The target is the aspartate carbamoyltransferase regulatory chain from Staphylothermus marinus.

Target sequence: MNPTNLSKYPNKLIVSKIRNGIVIDHIPAGKALKVLRVLGITGSEGLRVALVMNVESRKLGRKDIVKIEEKFLSMKELSLIALIAPTATINVIKEYKVVEKQRVEPPSIVKGLIKCPNPTCISRKKNEPIKSLFKLKSTNPIMLECQYCGYVLKGDEIEDYIES

Starting nanobody, numbered sequentially along the chain: EVQLVESGGGVVQPGGSLRLSCAASGFDFDDYLMSWVRQAPGKGPEWVSAITENGVMTYYADSVKGRFTISRDNSKNTLYLQMNSLRPEDTALYYCAKDVQRGSPRLSGISSQGTLVTVSS

This is the structural model for those sequences.
């Protein structure tokens, strides 16, 4: 075997290409399972899913990758990925070819997607019809400010408060 | 309660056109990706098309791409499917659906009425 040709086979060593669907690349290492959770993917949907964790990345040092056959993303799903995996790149695949590639962008306003951690916030009352409302204050790290009580969620804290 | 009411189906000749509508109530229509799913007699459900919450991104099954156009009017809580160049294999009961993905079409949690499209000469 010729070791100088290892770059020839990066995808053949891990997971084959998908025909149609999405590839979520540049996920921070350790975040791939949370990405699947926010997409509502449990394994019972009949979708072919590949998860690659903790591989080398020139941009991140280490990354995770998720490949989902036959999946398309709603704006809600894109927003959630951007909040928990802000470095991620979405690749749309059609007939084994990348037809669209974009880095996720955190939304400036986040409504109804994130629970406020403050238990006394008006948005936490179950008998109130008020959806959560956060404003993006920073992108590195991501910081979300609750517009009702002023609580600031930041960094890895955000993923613990996603509305289920 | 969630209600989805489909209309606009009928009998049409091959090559003809129909426009389906889906009136939504009982939920925040603007917050959801919407889909069309069809079921031919004796067949399982087949995903047809989807549109994102704001109407910007649209998706189509290969069998209908270029012939069907999905759209939505969030001010009227209404989803549409413009069907052109209809073929006999498009004959089916058509349903609109909330949050349905192409790879695993399901009819649960949606209106069961549908609207019948029959394409025959």
């Amino acid at each position: 075997m010729n070791p100088t040709n290892l770059s020839k086979y990066p995808n053949k060593l891990i997971v084959s290409k998908i025909r149609n669907g999405i590839v979520i690349d540049h996920i921070p290492a350790g975040k791939a399972l949370k990405v699947l959770r926010v997409l509502g993917i449990t394994g019972s949907e009949g979708l072919r899913v590949a998860l690659v964790m903790n591989v080398e990345s020139r941009k991140l040092g280490r990354k995770d990758i998720v490949k989902i056959e036959e999946k398309f993303l709603s704006m809600k799903e894109l927003s959630l990925i951007a909040l928990i995996a802000p470095t991620a790149t979405i690749n749309v695949i059609k007939e084994y070819k990348v037809v669209e590639k974009q880095r996720v962008e955190p939304p400036s306003i986040v409504k109804g997607l994130i629970k406020c951690p403050n238990p006394t916030c008006i948005s936490r009352k179950k008998n109130e019809p008020i959806k959560s409302l956060f404003k993006l204050k920073s992108t590195n790290p991501i910081m979300l400010e609750c517009q009702y009580c002023g609580y600031v969620l930041k960094g890895d804290e955000i993923e613990d408060y996603i509305e289920s | 309660e969630v209600q989805l009411v489909e209309s606009g189906g009928g009998v049409v000749q091959p090559g003809g056109s129909l426009r389906l509508s889906c009136a939504a109530s009982g939920f925040d229509f603007d917050d959801y990706l919407m889909s069309w799913v069809r079921q031919a007699p004796g067949k399982g459900p087949e995903w047809v098309s989807a549109i994102t919450e704001n109407g910007v991104m649209t998706y189509y099954a290969d069998s209908v791409k270029g012939r069907f156009t999905i759209s939505r009017d969030n001010s009227k809580n209404t989803l549409y499917l413009q069907m052109n160049s209809l073929r006999p294999e498009d004959t089916a009961l058509y349903y609109c659906a909330k949050d349905v993905q192409r790879g695993s079409p399901r009819l649960s949690g949606i209106s069961s009425q549908g609207t019948l499209v029959t394409v025959s000469s």

Each effect described here reflects how a model rates the interface, so structures and outcomes alike are computed, not measured.

The first design carries N54→Y/S104→G and is predicted to fall far short of the starting nanobody, our initial reference. Binder N54 rested against target M75, and binder S104 hydrogen-bonded to the backbone of target E45. The mutant cannot be placed reliably, so neither mutation can be singled out.

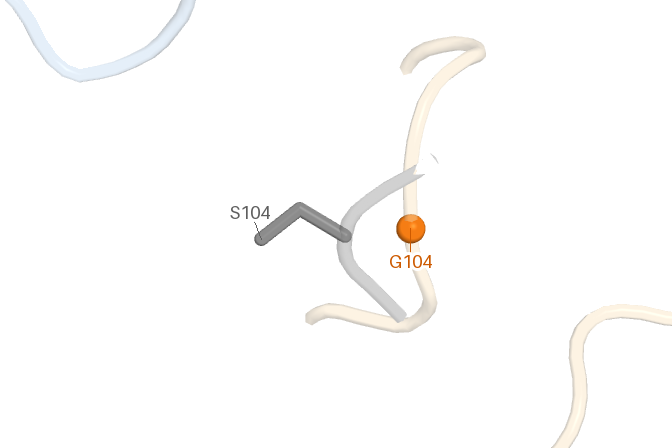
S104→G, with the earlier binder overlaid and no target residue near enough to draw; close-ups show old side chains in gray, new ones in orange and target residues in blue. Only one of the repeated predictions is pictured each time, with dashes for its possible hydrogen bonds; only those that persist from model to model count as bonds in the text.

The outcome of V100→L/Q101→T is a large predicted gain in binding. Binder position 100 only grazes target F72, before and after. Q101 lay against target K71 and F72 and bonded to the F72 backbone. T101 hydrogen-bonds to target K71 and E77 and pairs backbones with F72, while binder G103 and Y59 gain bonds to the backbones of target E70 and L73, respectively. The shorter threonine may let the loop settle closer, though the two mutations share the credit. This becomes the reference.

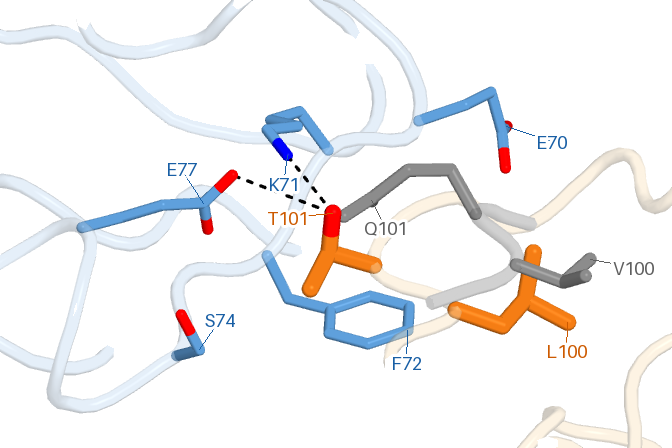
V100→L/Q101→T beside target E70, K71, F72, S74 and E77.

Bearing T101→P, the binder is expected to bind far less strongly, and no dependable pose emerges. Proline has neither a hydroxyl nor a backbone NH, and it constrains the loop, which probably undoes the hydrogen bonding around target K71 and F72.

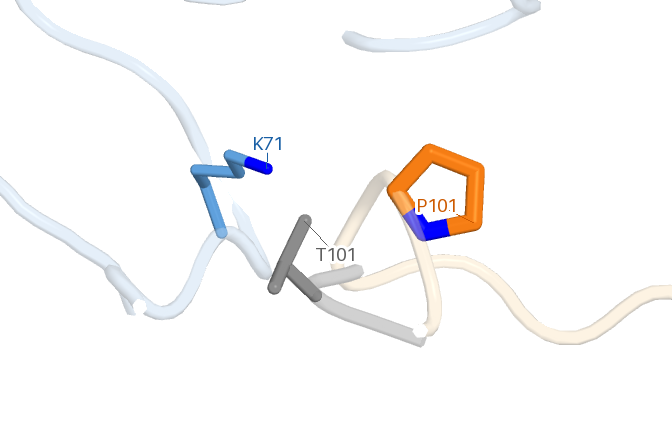
T101→P near target K71, with the earlier binder overlaid.

E53→S/N54→W leaves the modelled hold much looser than the reference's. Both original residues touched target M75, and E53 bonded to the backbone of target M75 and K76. The mutant docks differently, with its new residues against target V99 through Q102. The hydrogen bonds formed there apparently cannot replace the original fit.

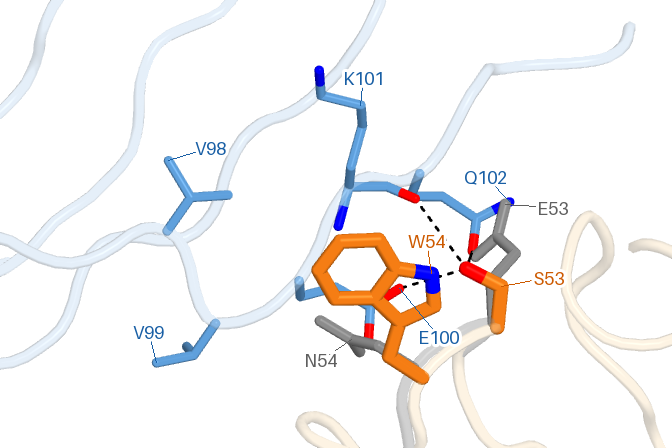
E53→S/N54→W with target V98 through Q102 and the earlier binder overlaid.

The T101→I/G103→I mutant should bind far less avidly than the reference. The original residues paired backbones with target F72 and E70, whereas the mutant has no convincing placement. Isoleucine branches like threonine but lacks its hydroxyl, so lost bonds to target K71 and E77 are one possible cause.

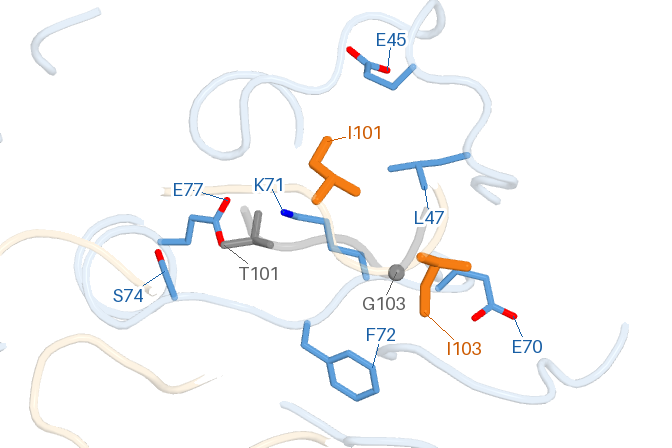
T101→I/G103→I among target E45, L47, E70, K71, F72, S74 and E77.

The binder with D28→Q/L33→F is predicted to underperform the reference by a wide margin. D28 formed a salt bridge with target K131, and L33 sat against target F72 and S74. Glutamine removes the charge and phenylalanine may crowd the site, but without a trustworthy pose both explanations are tentative.

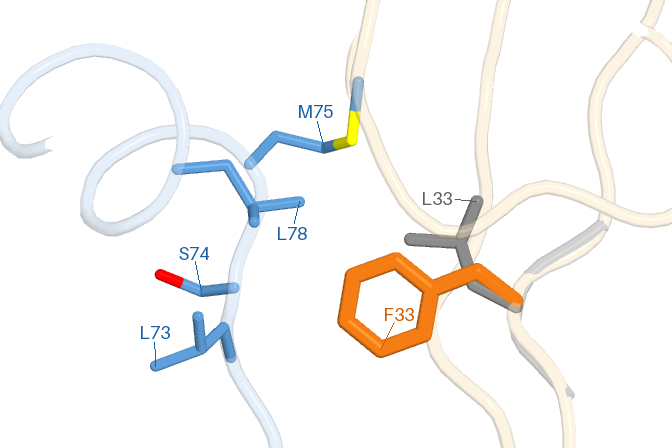
L33→F near target L73, S74, M75 and L78, with the earlier binder overlaid.

The outcome of D28→E is no real change in predicted binding, so the reference stays. The longer glutamate keeps the negative charge but only brushes target K131, suggesting that this particular salt bridge contributes little.

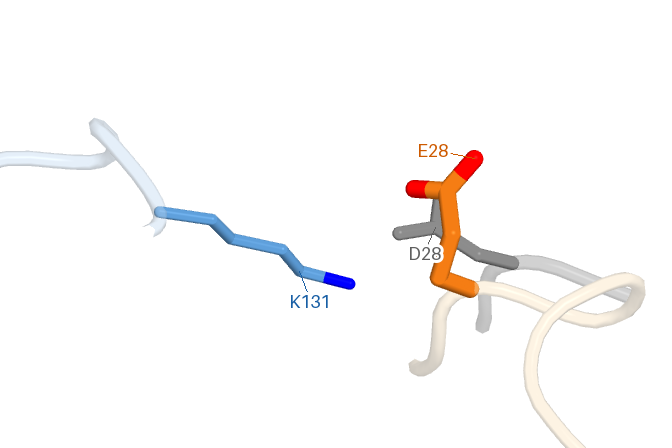
D28→E beside target K131.

With Y59→N/T101→V, the binder is computed to bind much less strongly, and its position is uncertain. Y59 leaned on target F72 and bonded to the target's L73 backbone, contacts that asparagine may be too short to make. Valine copies the shape of T101 without its hydroxyl. Either loss could matter.

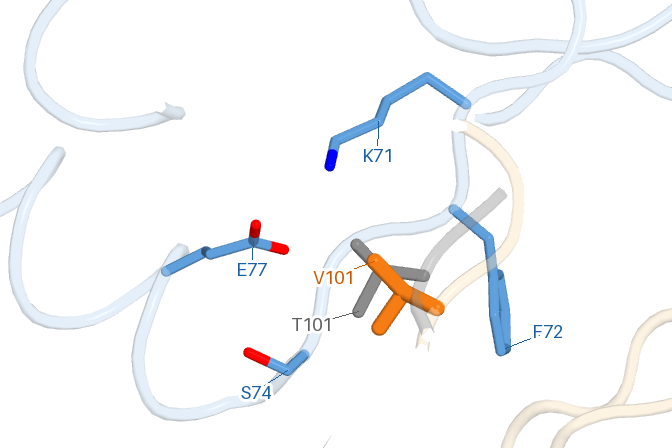
T101→V with target K71, F72, S74 and E77.

L100→A/T101→S leaves the predicted grip far looser. The pose shifts: A100 merely skims the target, S101 keeps only a faint contact with target K71, and binder Y59 loses its bond to target L73. New contacts with target K76 do not appear to compensate. Since serine retains a hydroxyl, threonine's methyl group or the neighboring leucine may help position the loop.

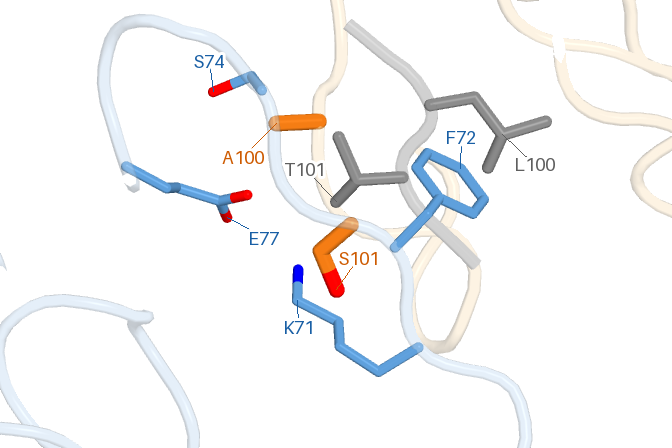
L100→A/T101→S beside target K71, F72, S74 and E77.

The S35→F/T101→L mutant should bind much less avidly than the reference, and it finds no reliable docking position. S35 sat just within reach of target F72, where a large ring may not fit. Leucine, meanwhile, cannot reproduce the side-chain hydrogen bonds of T101.

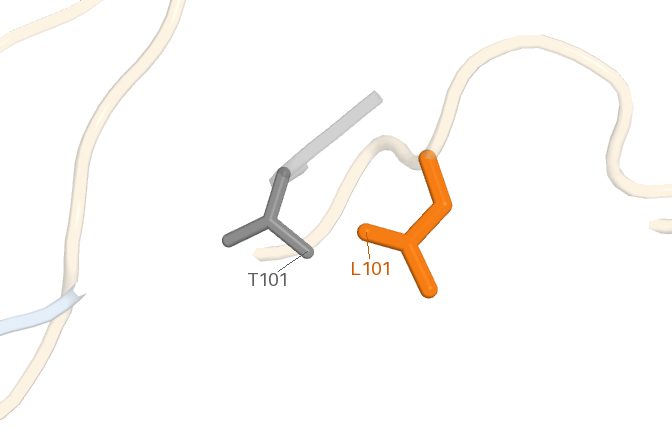
T101→L, with the earlier binder overlaid and no target residue near enough to draw.

The binder with G103→I/R106→K is predicted to outbind the reference and takes its place. I103 keeps the backbone bond to target E70 and adds packing against target E70 and F72, which glycine did not supply. R106 had no consistent contact, and K106 only grazes target E45. The added packing is the likelier explanation, though it is not isolated. This also points to T101→I as the probable problem in the earlier isoleucine pair.

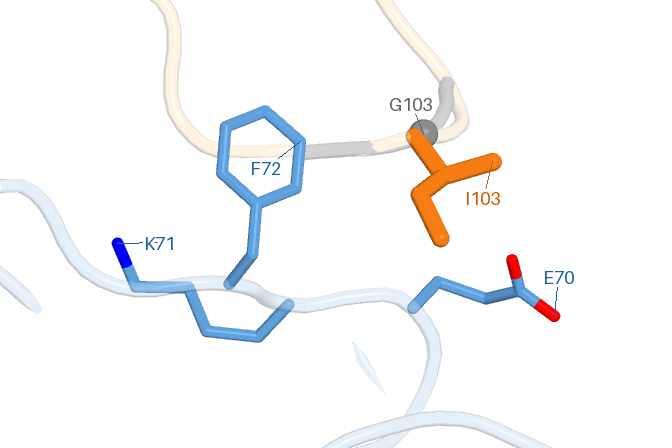
G103→I beside target E70, K71 and F72.

The outcome of I103→Y is a gain in predicted binding, making this the new reference. Tyrosine has the same backbone bond and packing partners, while a salt bridge between binder D62 and target K94 disappears. The contacts alone do not explain the gain, although a broad ring may cover target E70 and F72 better.

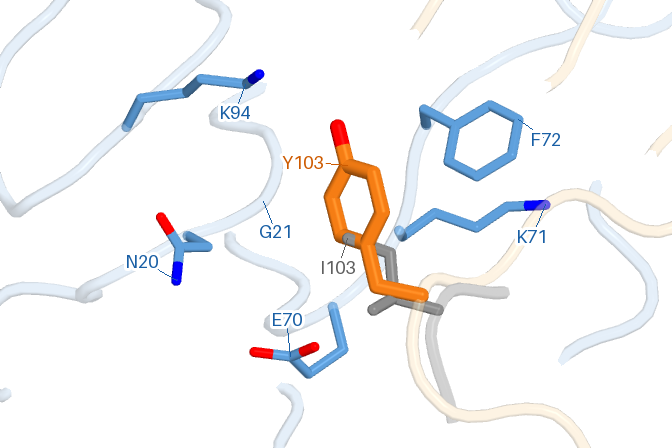
I103→Y among target N20, G21, E70, K71, F72 and K94.

Carrying T101→G/Y103→F, the binder is expected to bind far less strongly. F103 preserves the tyrosine's contacts. G101 still pairs backbones with target F72 but loses the packing there and the bond to target K71. Elsewhere, the binder gains contact with target L78, while its D28 lets go of target K131. Losing threonine seems the likelier cause, but the tyrosine hydroxyl could also count.

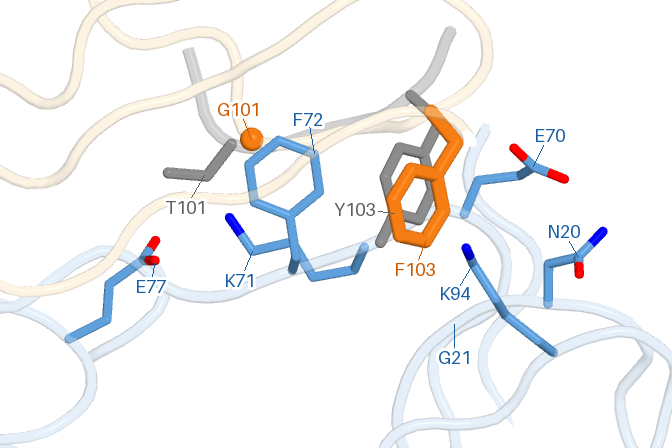
T101→G/Y103→F with target residues including E70, K71, F72 and E77.

L33→T/E53→Q leaves the modelled hold much looser, with no credible pose. Threonine offers less hydrophobic surface than L33 presented to target F72 and S74. Neutral glutamine may also be a poorer partner than E53 for the backbone of target M75 and K76, at the start of a helix, where negative charge is often favorable.

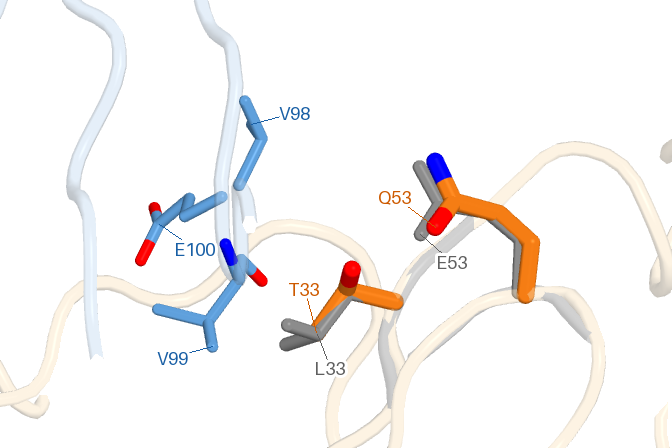
L33→T/E53→Q with target V98, V99 and E100 and the earlier binder overlaid.

The R102→V mutant should bind about as well as the reference, which is retained. Valine gives up arginine's hydrogen bond to the backbone of target E45 but still rests on target L47. Nonpolar contact may be enough at this position.

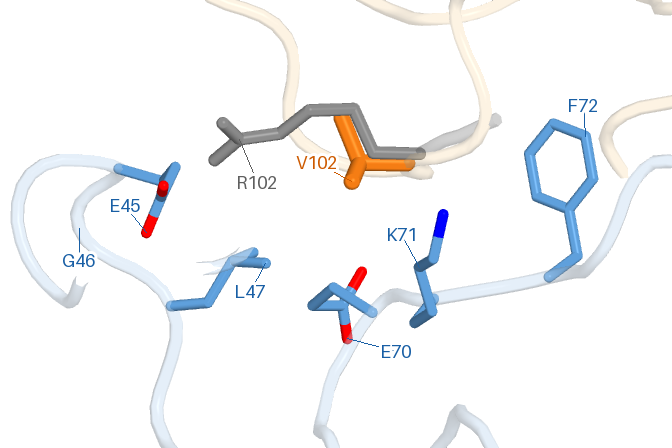
R102→V among target E45, G46, L47, E70, K71 and F72.

The best design overall combines V100→L/Q101→T/G103→Y/R106→K. It has a confidently modelled interface and is predicted to bind far better than the starting nanobody.

Final sequence: EVQLVESGGGVVQPGGSLRLSCAASGFDFDDYLMSWVRQAPGKGPEWVSAITENGVMTYYADSVKGRFTISRDNSKNTLYLQMNSLRPEDTALYYCAKDLTRYSPKLSGISSQGTLVTVSS

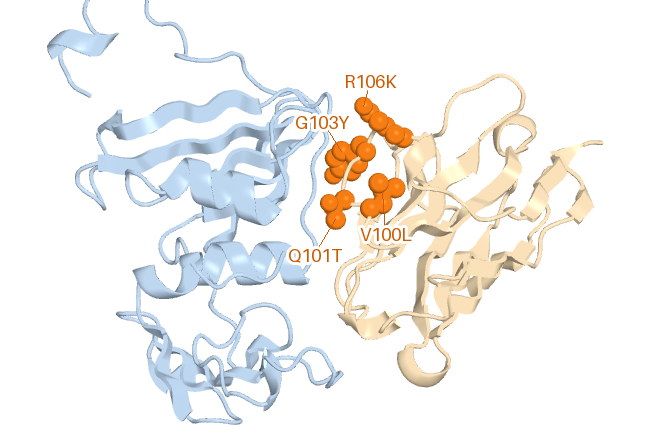
The final complex, with the target in pale blue, the binder in pale orange and side chains that differ from the start as orange spheres.

For this target, the predictions favor a binder that surrounds target F72 with nonpolar surface, supplied here by L33, W47, A50, T101 and Y103, while pairing its loop backbone with target E70 and F72. They favor small, branched, polar threonine at binder position 101. Every design that replaces it fares far worse, although only proline is tested alone. Binder position 103 benefits from a large packing side chain, with tyrosine preferred over isoleucine.

The predictions also favor keeping binder L33 and Y59, along with acidic E53 and compact N54 beside target M75, though that evidence comes from paired mutations. There is more freedom at binder position 28, which accepts either acid, and at 102, which accepts arginine or valine against target L47. The changes to avoid are proline at binder position 101 and, less certainly, other replacements for that threonine or bulky rings at binder positions 33, 35 and 54.